Side-chain swaps in a minibinder for a DUF3052 family protein

The target is a DUF3052 family protein, or possibly one domain of it: MTVARKMQIPDASTVVVLGAPADVDLEISGDCVVVSDPADAAQARAVVSFLVRAADLDDVAGPAISAAREDRLAWIAYPKARQLGTDLNRDVLAGLVEIRGARPVRSVSINGVWSALRFRPL

The starting binder, which is the first reference: DEDEDEDEDEEEDEEEEKVLKELLKEGAKLGITSKADIIEFMMARMRAEYENDKAQGLTNMTDEEFDFMLAMQAKRYERIFKKLEKKQ

Computed backbone of the complex, before any changes:
């Protein structure tokens, strides 16, 4: 099963991917439109933000949080335990996002470095 | 959606268990002998990094948000150490 399928990303949709490292492949279907401009996130079917540090949450994952609050497909990816200098884990990320009005509903592993949480409205 | 993957949660905890075991071993060499002292050491390091970033204008995280994050981390470490104690 592809990462995009685990992340419930539908075919033939616009997907905004923010902050993804060059070596990460989400295996998004070729009939999707994949863009990396946060200005496009308000109209996207799905938003995926890659976040390393809690301090960058609003700048990097703000579009994903907005999508989650509007009940569009929203994921925030974070590094697995102590990789990439992260200060995040599942509990910390979930708590910080709940302050901003979205709750975690699903967890996936992207690869050996990255995990992701899906968020929906409170 | 109610479908959280508990196997993913347990795997993340197990990775952190390994790190904390290593810190306990290194801490013993430096006279740090308890889980409470290891947690305090980890929290102090995170606070020092935050204060340095704040002094340089490199973070917009408020003191209140940082304190919340730190409390969540302390609870996570306590949970993990409790699991380690049960395994021994």
């Amino acid at each position: 099963m592809t990462v995009a399928r685990k992340m419930q990303i539908p075919d033939a949709s616009t997907v905004v991917v923010l902050g993804a490292p060059a070596d990460v492949d989400l295996e998004i279907s070729g009939d999707c439109v994949v863009v990396s401009d946060p200005a496009d996130a308000a109209q996207a079917r799905a938003v995926v933000s890659f976040l390393v540090r809690a301090a960058d949450l609003d700048d990097v994952a703000g579009p994903a949080i907005s999508a989650a609050r509007e009940d569009r497909l929203a994921w925030i990816a974070y590094p697995k335990a102590r990789q990439l200098g992260t200060d995040l884990n599942r509990d910390v990320l979930a708590g910080l996002v709940e302050i901003r009005g979205a709750r975690p509903v699903r967890s996936v592993s992207i690869n050996g470095v990255w995990s992701a949480l899906r968020f929906r409205p409170l | 959606d109610e479908d959280e993957d508990e196997d993913e949660d347990e795997e993340e905890d197990e990775e952190e268990e390994k790190v904390l075991k290593e810190l306990l071993k290194e801490g013993a060499k430096l006279g740090i002998t308890s889980k409470a002292d290891i947690i305090e050491f980890m929290m102090a390091r995170m606070r020092a990094e935050y204060e340095n970033d704040k002094a340089q204008g490199l973070t917009n995280m408020t003191d209140e948000e940082f304190d919340f994050m730190l409390a969540m981390q302390a609870k996570r470490y306590e949970r993990i150490f409790k699991k380690l104690e049960k395994k021994q």

All structures and binding effects described here are predicted by computation, and none was measured in an experiment.

1. Q: Met69, in the binder's third helix, rests against target Asp87 and Val92. What does p.Met69Gln do? A: The modelled interface deteriorates sharply, and the starting design remains the reference. The variant cannot be placed on the target with confidence. Glutamine is nearly as long as methionine, but its polar amide is probably a poor partner for the hydrocarbon side chain of Val92.

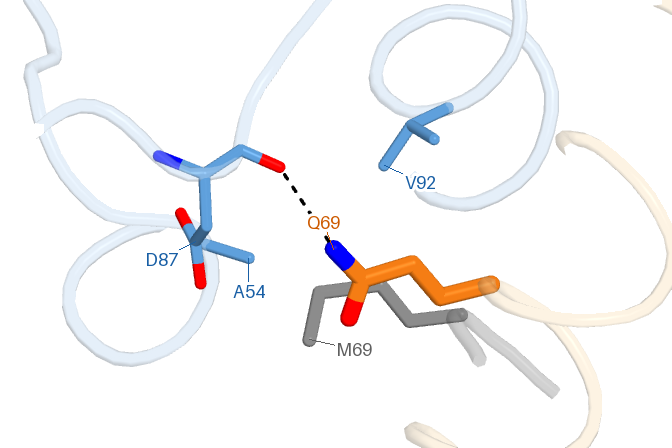
The p.Met69Gln swap near target Ala54, Asp87 and Val92, with the old side chain gray, the new one orange and the target's residues blue. Throughout, dashed lines are the polar contacts of just the one model drawn; the text counts only contacts that most of the models share.

2. Q: Binder Asn60 lies in a loop and only grazes target Ala55. How does p.Asn60Leu fare? A: The modelled interface deteriorates, so the swap is dropped. No reliable binding position emerges. Leucine may be too hydrophobic for this spot, though the faint original contact offers little explanation.

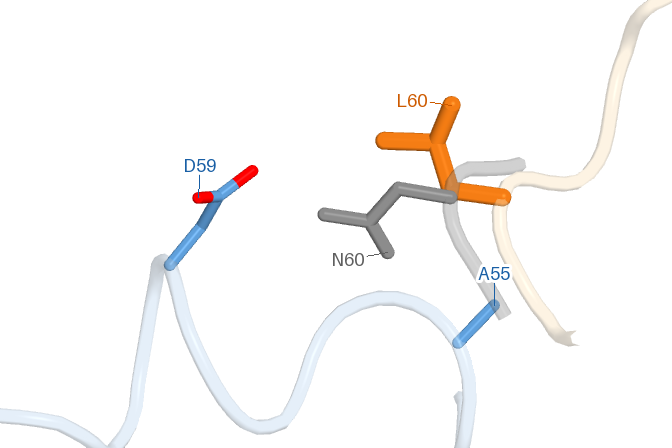
Target Ala55 and Asp59 beside the p.Asn60Leu swap.

3. Q: Arg45, in the binder's second helix, sits near target Arg82, which is also positive. What follows from p.Arg45Ile? A: The modelled interface is about as good as before, and the reference stays. Ile45 has no consistent contact with the target. Binder Glu16 gains a salt bridge to target Arg82, while binder Arg76 loses its bridge to target Asp91, so the gains and losses may cancel.

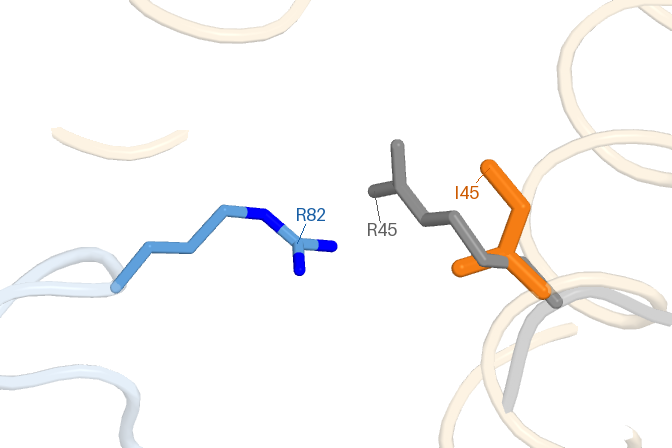
The p.Arg45Ile swap with target Arg82.

4. Q: Val19, in the binder's first helix, leans on target Arg82. What happens with p.Val19Asp? A: The modelled interface improves, and this variant becomes the reference. Asp19 lies against target Ala81 and Arg82 and forms a salt bridge with the arginine, as does binder Glu26. Matching that positive charge probably outweighs the losses: binder Asp9 leaves target Arg90, and binder Glu12 gives up hydrogen bonds to target Tyr78 and the Arg90 backbone.

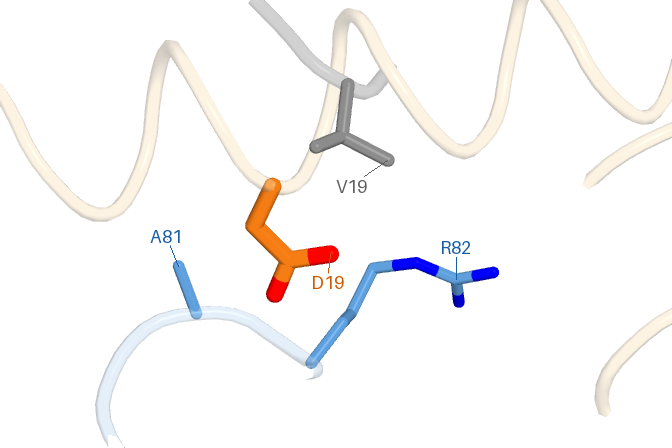
The p.Val19Asp swap next to target Ala81 and Arg82.

5. Q: One turn along the same helix, binder Leu23 just brushes target Arg82. What is the effect of p.Leu23Lys? A: A large deterioration of the modelled interface follows, leaving the reference in place. The binder's position becomes uncertain. Lysine may be repelled by Arg82, or the leucine may be needed to hold the binder's own helices together.

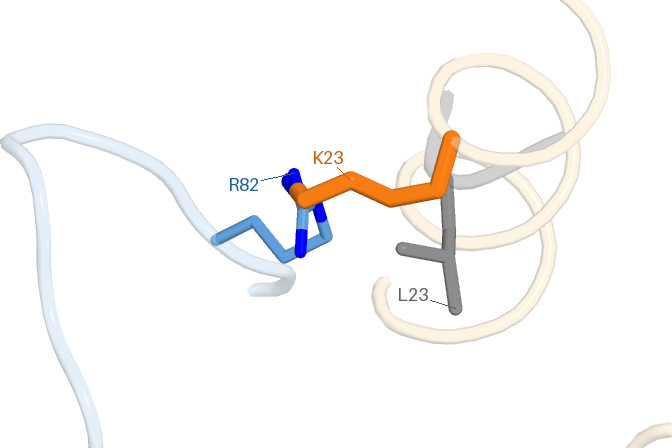
The p.Leu23Lys swap and target Arg82, with the variant superimposed on the earlier design's pose.

6. Q: Binder Met72, in the third helix, lies against target Asp91 and Val92. Where does p.Met72Gly lead? A: The modelled interface deteriorates, and methionine is kept. Gly72 hardly reaches Asp91, and the binder shifts. Its Asp9 picks up target Lys80, Ser109 and Ser115, but target Arg82 loses its packing with binder Asp19 and its salt bridge with binder Glu26. Glycine probably leaves a gap at the interface and may also loosen the helix.

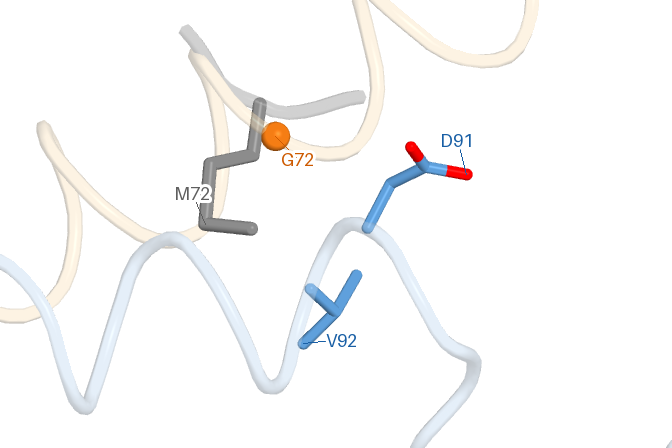
The p.Met72Gly swap by target Asp91 and Val92, with the old binder superimposed on the new pose.

7. Q: Glu15, in the binder's first helix, is in contact with target Lys80. How does the design respond to p.Glu15Ala? A: The swap is discarded because the modelled interface deteriorates. Ala15 only skims target Lys80 and Ala81. Binder Glu8 gains contact with target Val108 and Ser109, while binder Glu12 comes away from target Arg90. Alanine likely lacks the reach and negative charge that suit this lysine-bearing loop.

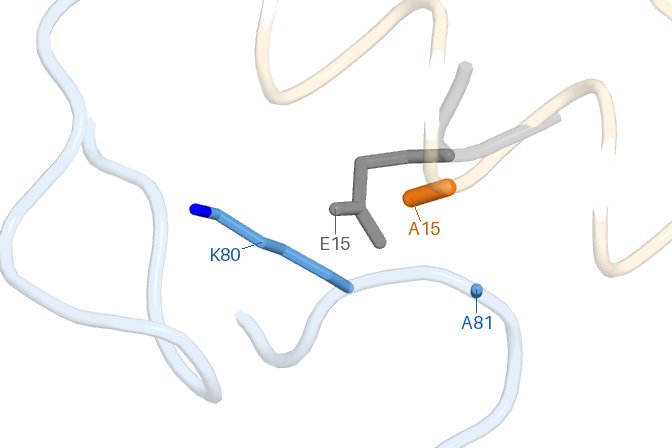
Target Lys80 and Ala81 with the p.Glu15Ala swap.

8. Q: Glu8, in the binder's acidic N-terminal tail, makes glancing contact with target Ser107. What comes of p.Glu8Gln? A: The modelled interface is essentially unchanged, and so the reference stands. Gln8 lightly touches target Ser107, Val108 and Ser109. With such loose contact, the charge here seems to matter little.

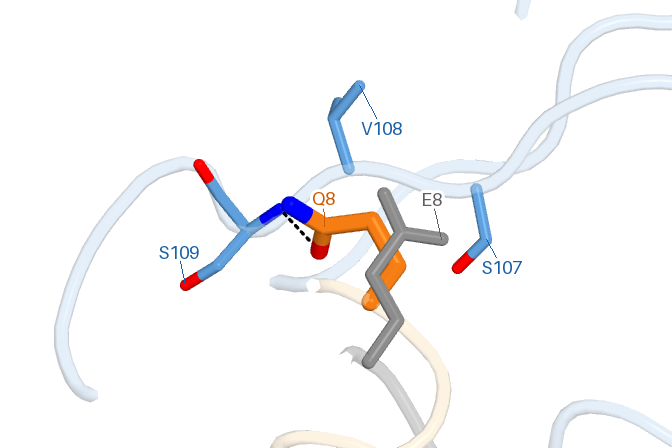
The p.Glu8Gln swap alongside target Ser107, Val108 and Ser109.

9. Q: Binder Glu65, in the third helix, forms a salt bridge with target Arg100. What does p.Glu65Asp bring? A: It improves the modelled interface and is carried forward as the new reference. Asp65 keeps the bridge and adds contact with target Leu96, although it lies near the negative target Asp58. Elsewhere, binder Asp5 pairs with target Arg106 and binder Glu15 hydrogen-bonds to the backbone of target Ala81, while binder Glu12 approaches the like-charged target Asp91. Target Arg82 loses its packing with binder Asp19, its bridge with Glu26 and its unfavorable neighbor Arg45. The shorter acid may seat the helix more snugly, but with so many changes the cause is uncertain.

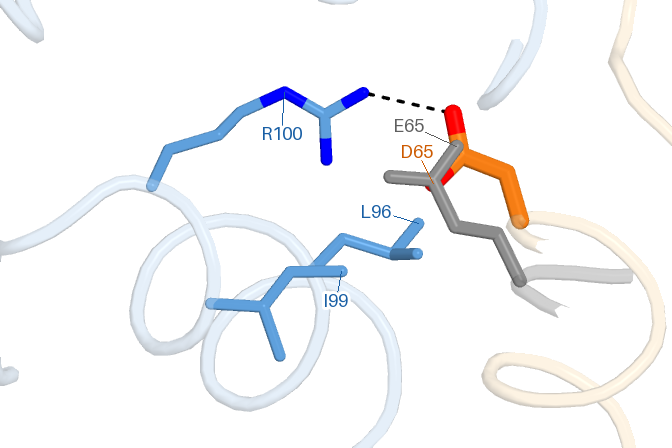
The p.Glu65Asp swap facing target Leu96, Ile99 and Arg100.

10. Q: In the current reference, binder Met69 rests on target Val92. How does p.Met69Val turn out? A: The modelled interface deteriorates severely, and Met69 stays. No dependable arrangement of the complex is predicted. Valine is nonpolar but short and branched, whereas the glutamine tried earlier is long but polar. Together they suggest that this position needs both reach and a nonpolar surface.

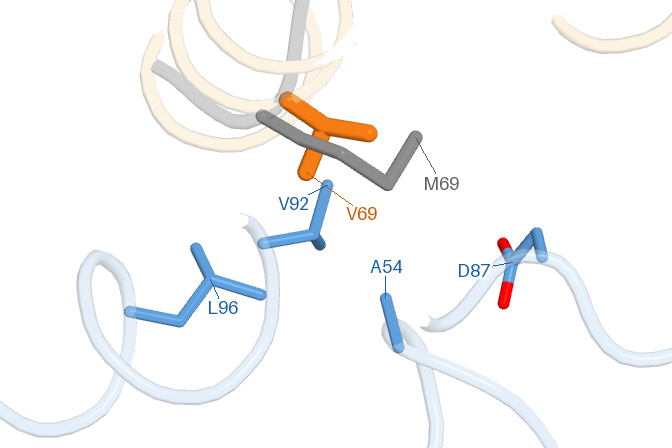
The p.Met69Val swap among target Ala54, Asp87, Val92 and Leu96.

11. Q: Binder Glu15 now lies against target Lys80 and Ala81 and hydrogen-bonds to the Ala81 backbone. What results from p.Glu15Lys? A: Here the modelled interface deteriorates greatly, and the reference is retained. The binder has no well-defined place on the target. Lysine cannot accept a hydrogen bond as glutamate does, and it brings positive charge toward Lys80. That would explain why reversing the charge costs more than removing it with alanine.

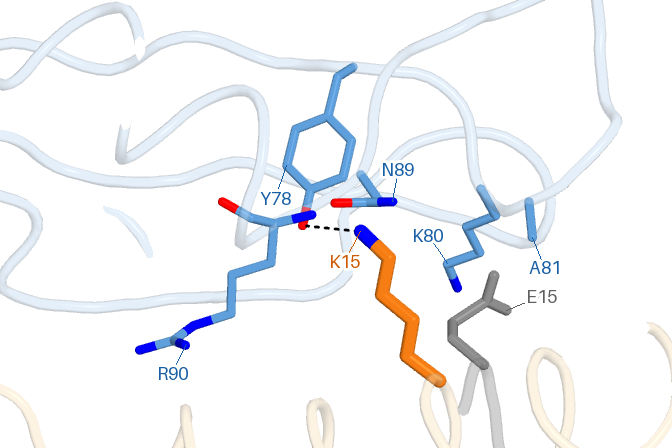
The p.Glu15Lys swap with target Tyr78, Lys80, Ala81, Asn89 and Arg90.

12. Q: Near the tip of the binder's tail, Asp3 touches target Val105. What is the result of p.Asp3Glu? A: The modelled interface holds about level, and the swap is not adopted. Glu3 finds no lasting partner, while binder Glu11 gains a hydrogen bond to target Ser115. The end of the tail is probably mobile and contributes little.

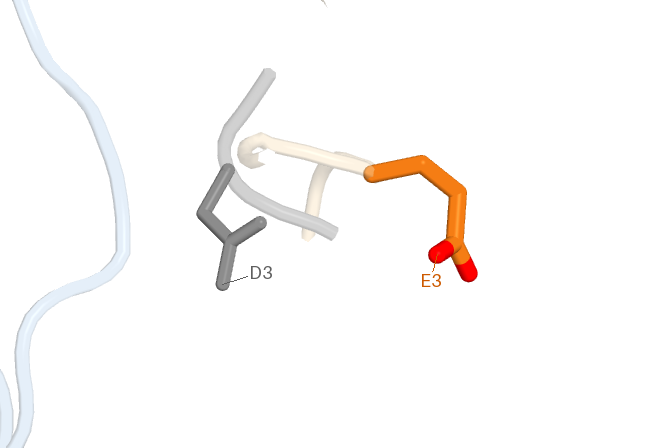
The p.Asp3Glu swap, with the old binder superimposed on the new pose and no target residue near enough to draw.

13. Q: Binder Asn60 still makes only a faint contact with target Ala55. How does p.Asn60Lys perform? A: The modelled interface improves, making this variant the reference. Lys60 lies along target Ala55 and Asp56 and forms salt bridges with Asp56 and Asp59, although binder Asp5 loses its bridge to target Arg106. A long, positive side chain appears to suit this acidic helix, whose charges the earlier leucine could not pair with.

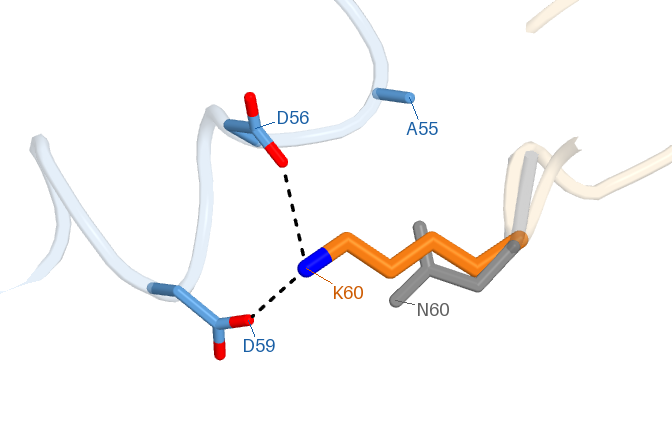
The p.Asn60Lys swap near target Ala55, Asp56 and Asp59.

14. Q: Phe68, in the binder's third helix, covers target Gly95 and Ile99. What changes with p.Phe68Thr? A: The modelled interface improves, and the swap joins the reference. Thr68 sits against target Gly95 and Leu96. Binder Met69 also regains contact with target Asp87, and binder Met72 with target Asp91. The bulky ring may have been holding the helices apart, so that a smaller residue lets its neighbors settle in.

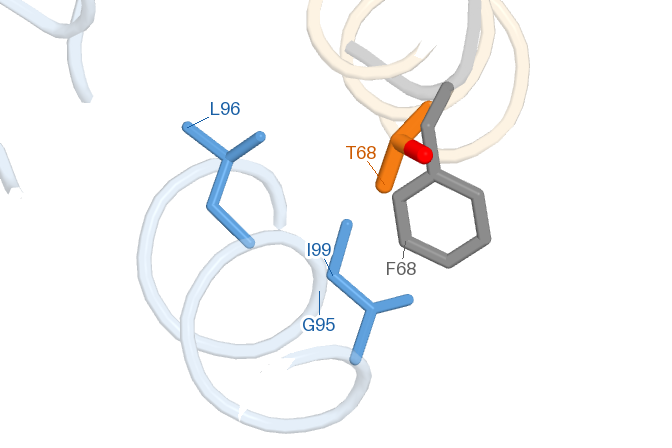
Target Gly95, Leu96 and Ile99 around the p.Phe68Thr swap.

15. Q: Binder Gln73, in the third helix, hydrogen-bonds to target Asn89. What does p.Gln73Met do? A: There is no clear change in the modelled interface, so glutamine stays. Met73 trades the hydrogen bond for contact with target Val92. Binder Glu64 reaches target Ile99, and binder Glu11 leaves target Ser109. Nonpolar packing by a similarly slender side chain seems to make up for the lost bond.

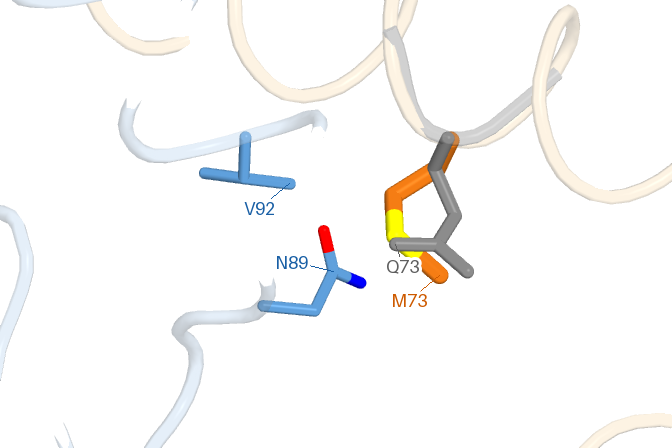
The p.Gln73Met swap with target Asn89 and Val92.

16. Q: Arg76, in the binder's third helix, lies against target Asn89 and Asp91 and forms a salt bridge with the aspartate. What happens with p.Arg76His? A: The modelled interface deteriorates steeply, and arginine is kept. His76 touches the same residues, but a hydrogen bond replaces the salt bridge. Binder Met69 loses target Asp87 and binder Glu11 loses target Ser109, while binder Glu12 and Gln73 gain contacts with target Tyr78 and Val92, respectively. Histidine, shorter and mostly uncharged, is probably a weaker partner for Asp91.

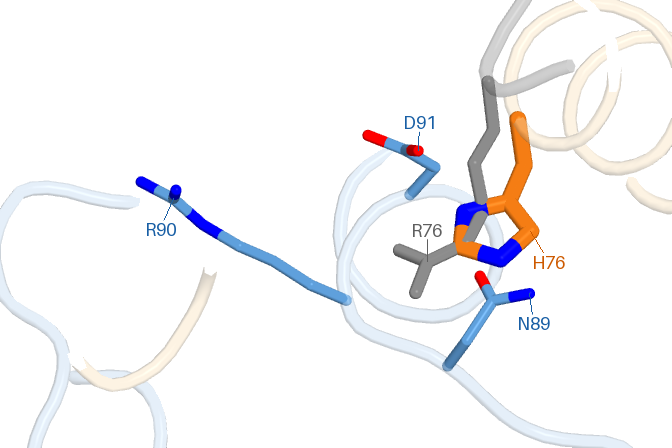
The p.Arg76His swap beside target Asn89, Arg90 and Asp91.

17. Q: Binder Gln73 has its hydrogen bond to target Asn89 in the reference. How does p.Gln73Trp fare? A: With this swap the modelled interface deteriorates, and the reference is unchanged. Trp73 presses against target Asn89 and Val92 without the hydrogen bond, and binder Glu64 touches target Ile99. Since methionine loses the same bond at no clear cost, the large, rigid ring is the likelier problem.

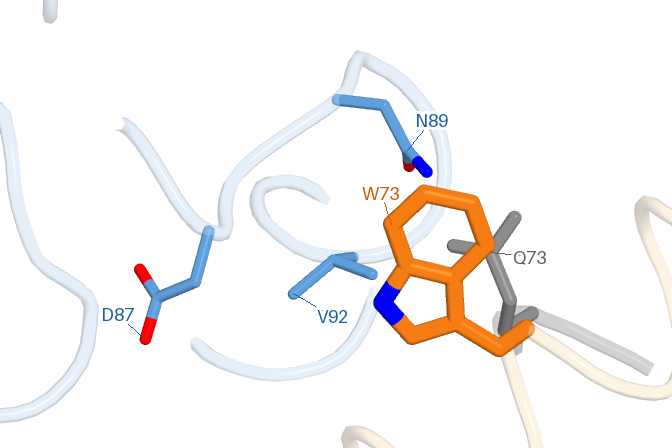
The p.Gln73Trp swap near target Asp87, Asn89 and Val92.

The best design overall is variant 14, which carries p.Val19Asp, p.Asn60Lys, p.Glu65Asp and p.Phe68Thr. Its modelled interface is much improved over the start and is predicted with confidence.

Its sequence is: DEDEDEDEDEEEDEEEEKDLKELLKEGAKLGITSKADIIEFMMARMRAEYENDKAQGLTKMTDEDFDTMLAMQAKRYERIFKKLEKKQ

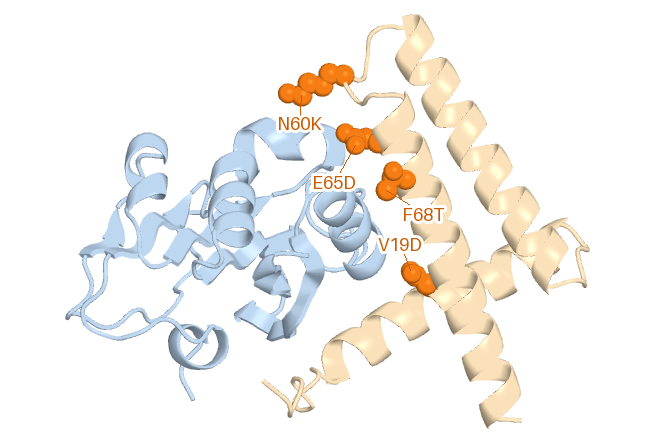
The final complex, with the target pale blue, the binder pale orange and the side chains that differ from the start as orange spheres.

The predictions favor a binder whose third helix fits closely against the target helix running from Arg90 to Arg100. Binder positions 69 and 72 suit long, nonpolar methionines beside target Val92, and position 68 does better with a small threonine than with phenylalanine over target Gly95. Position 73 accepts slender glutamine or methionine. Charged binder residues flank this patch, with Asp65 paired to target Arg100, and Arg76 and Arg79 to target Asp91.

Farther out, the predictions favor complementary charge. Binder Lys60 meets target Asp56 and Asp59, and acids on the first helix, notably Glu15, face the positive loop containing target Lys80 and Arg82. Aspartate is preferred to valine at binder position 19, although Glu22 supplies the salt bridge to Arg82 in the final model. Conservative swaps at tail positions 3 and 8 make little difference.

The changes to avoid, according to the predictions, are lysine at binder position 15 or 23, alanine at 15, leucine at 60, a polar or short residue at 69, glycine at 72, a bulky ring at 73 and histidine in place of Arg76.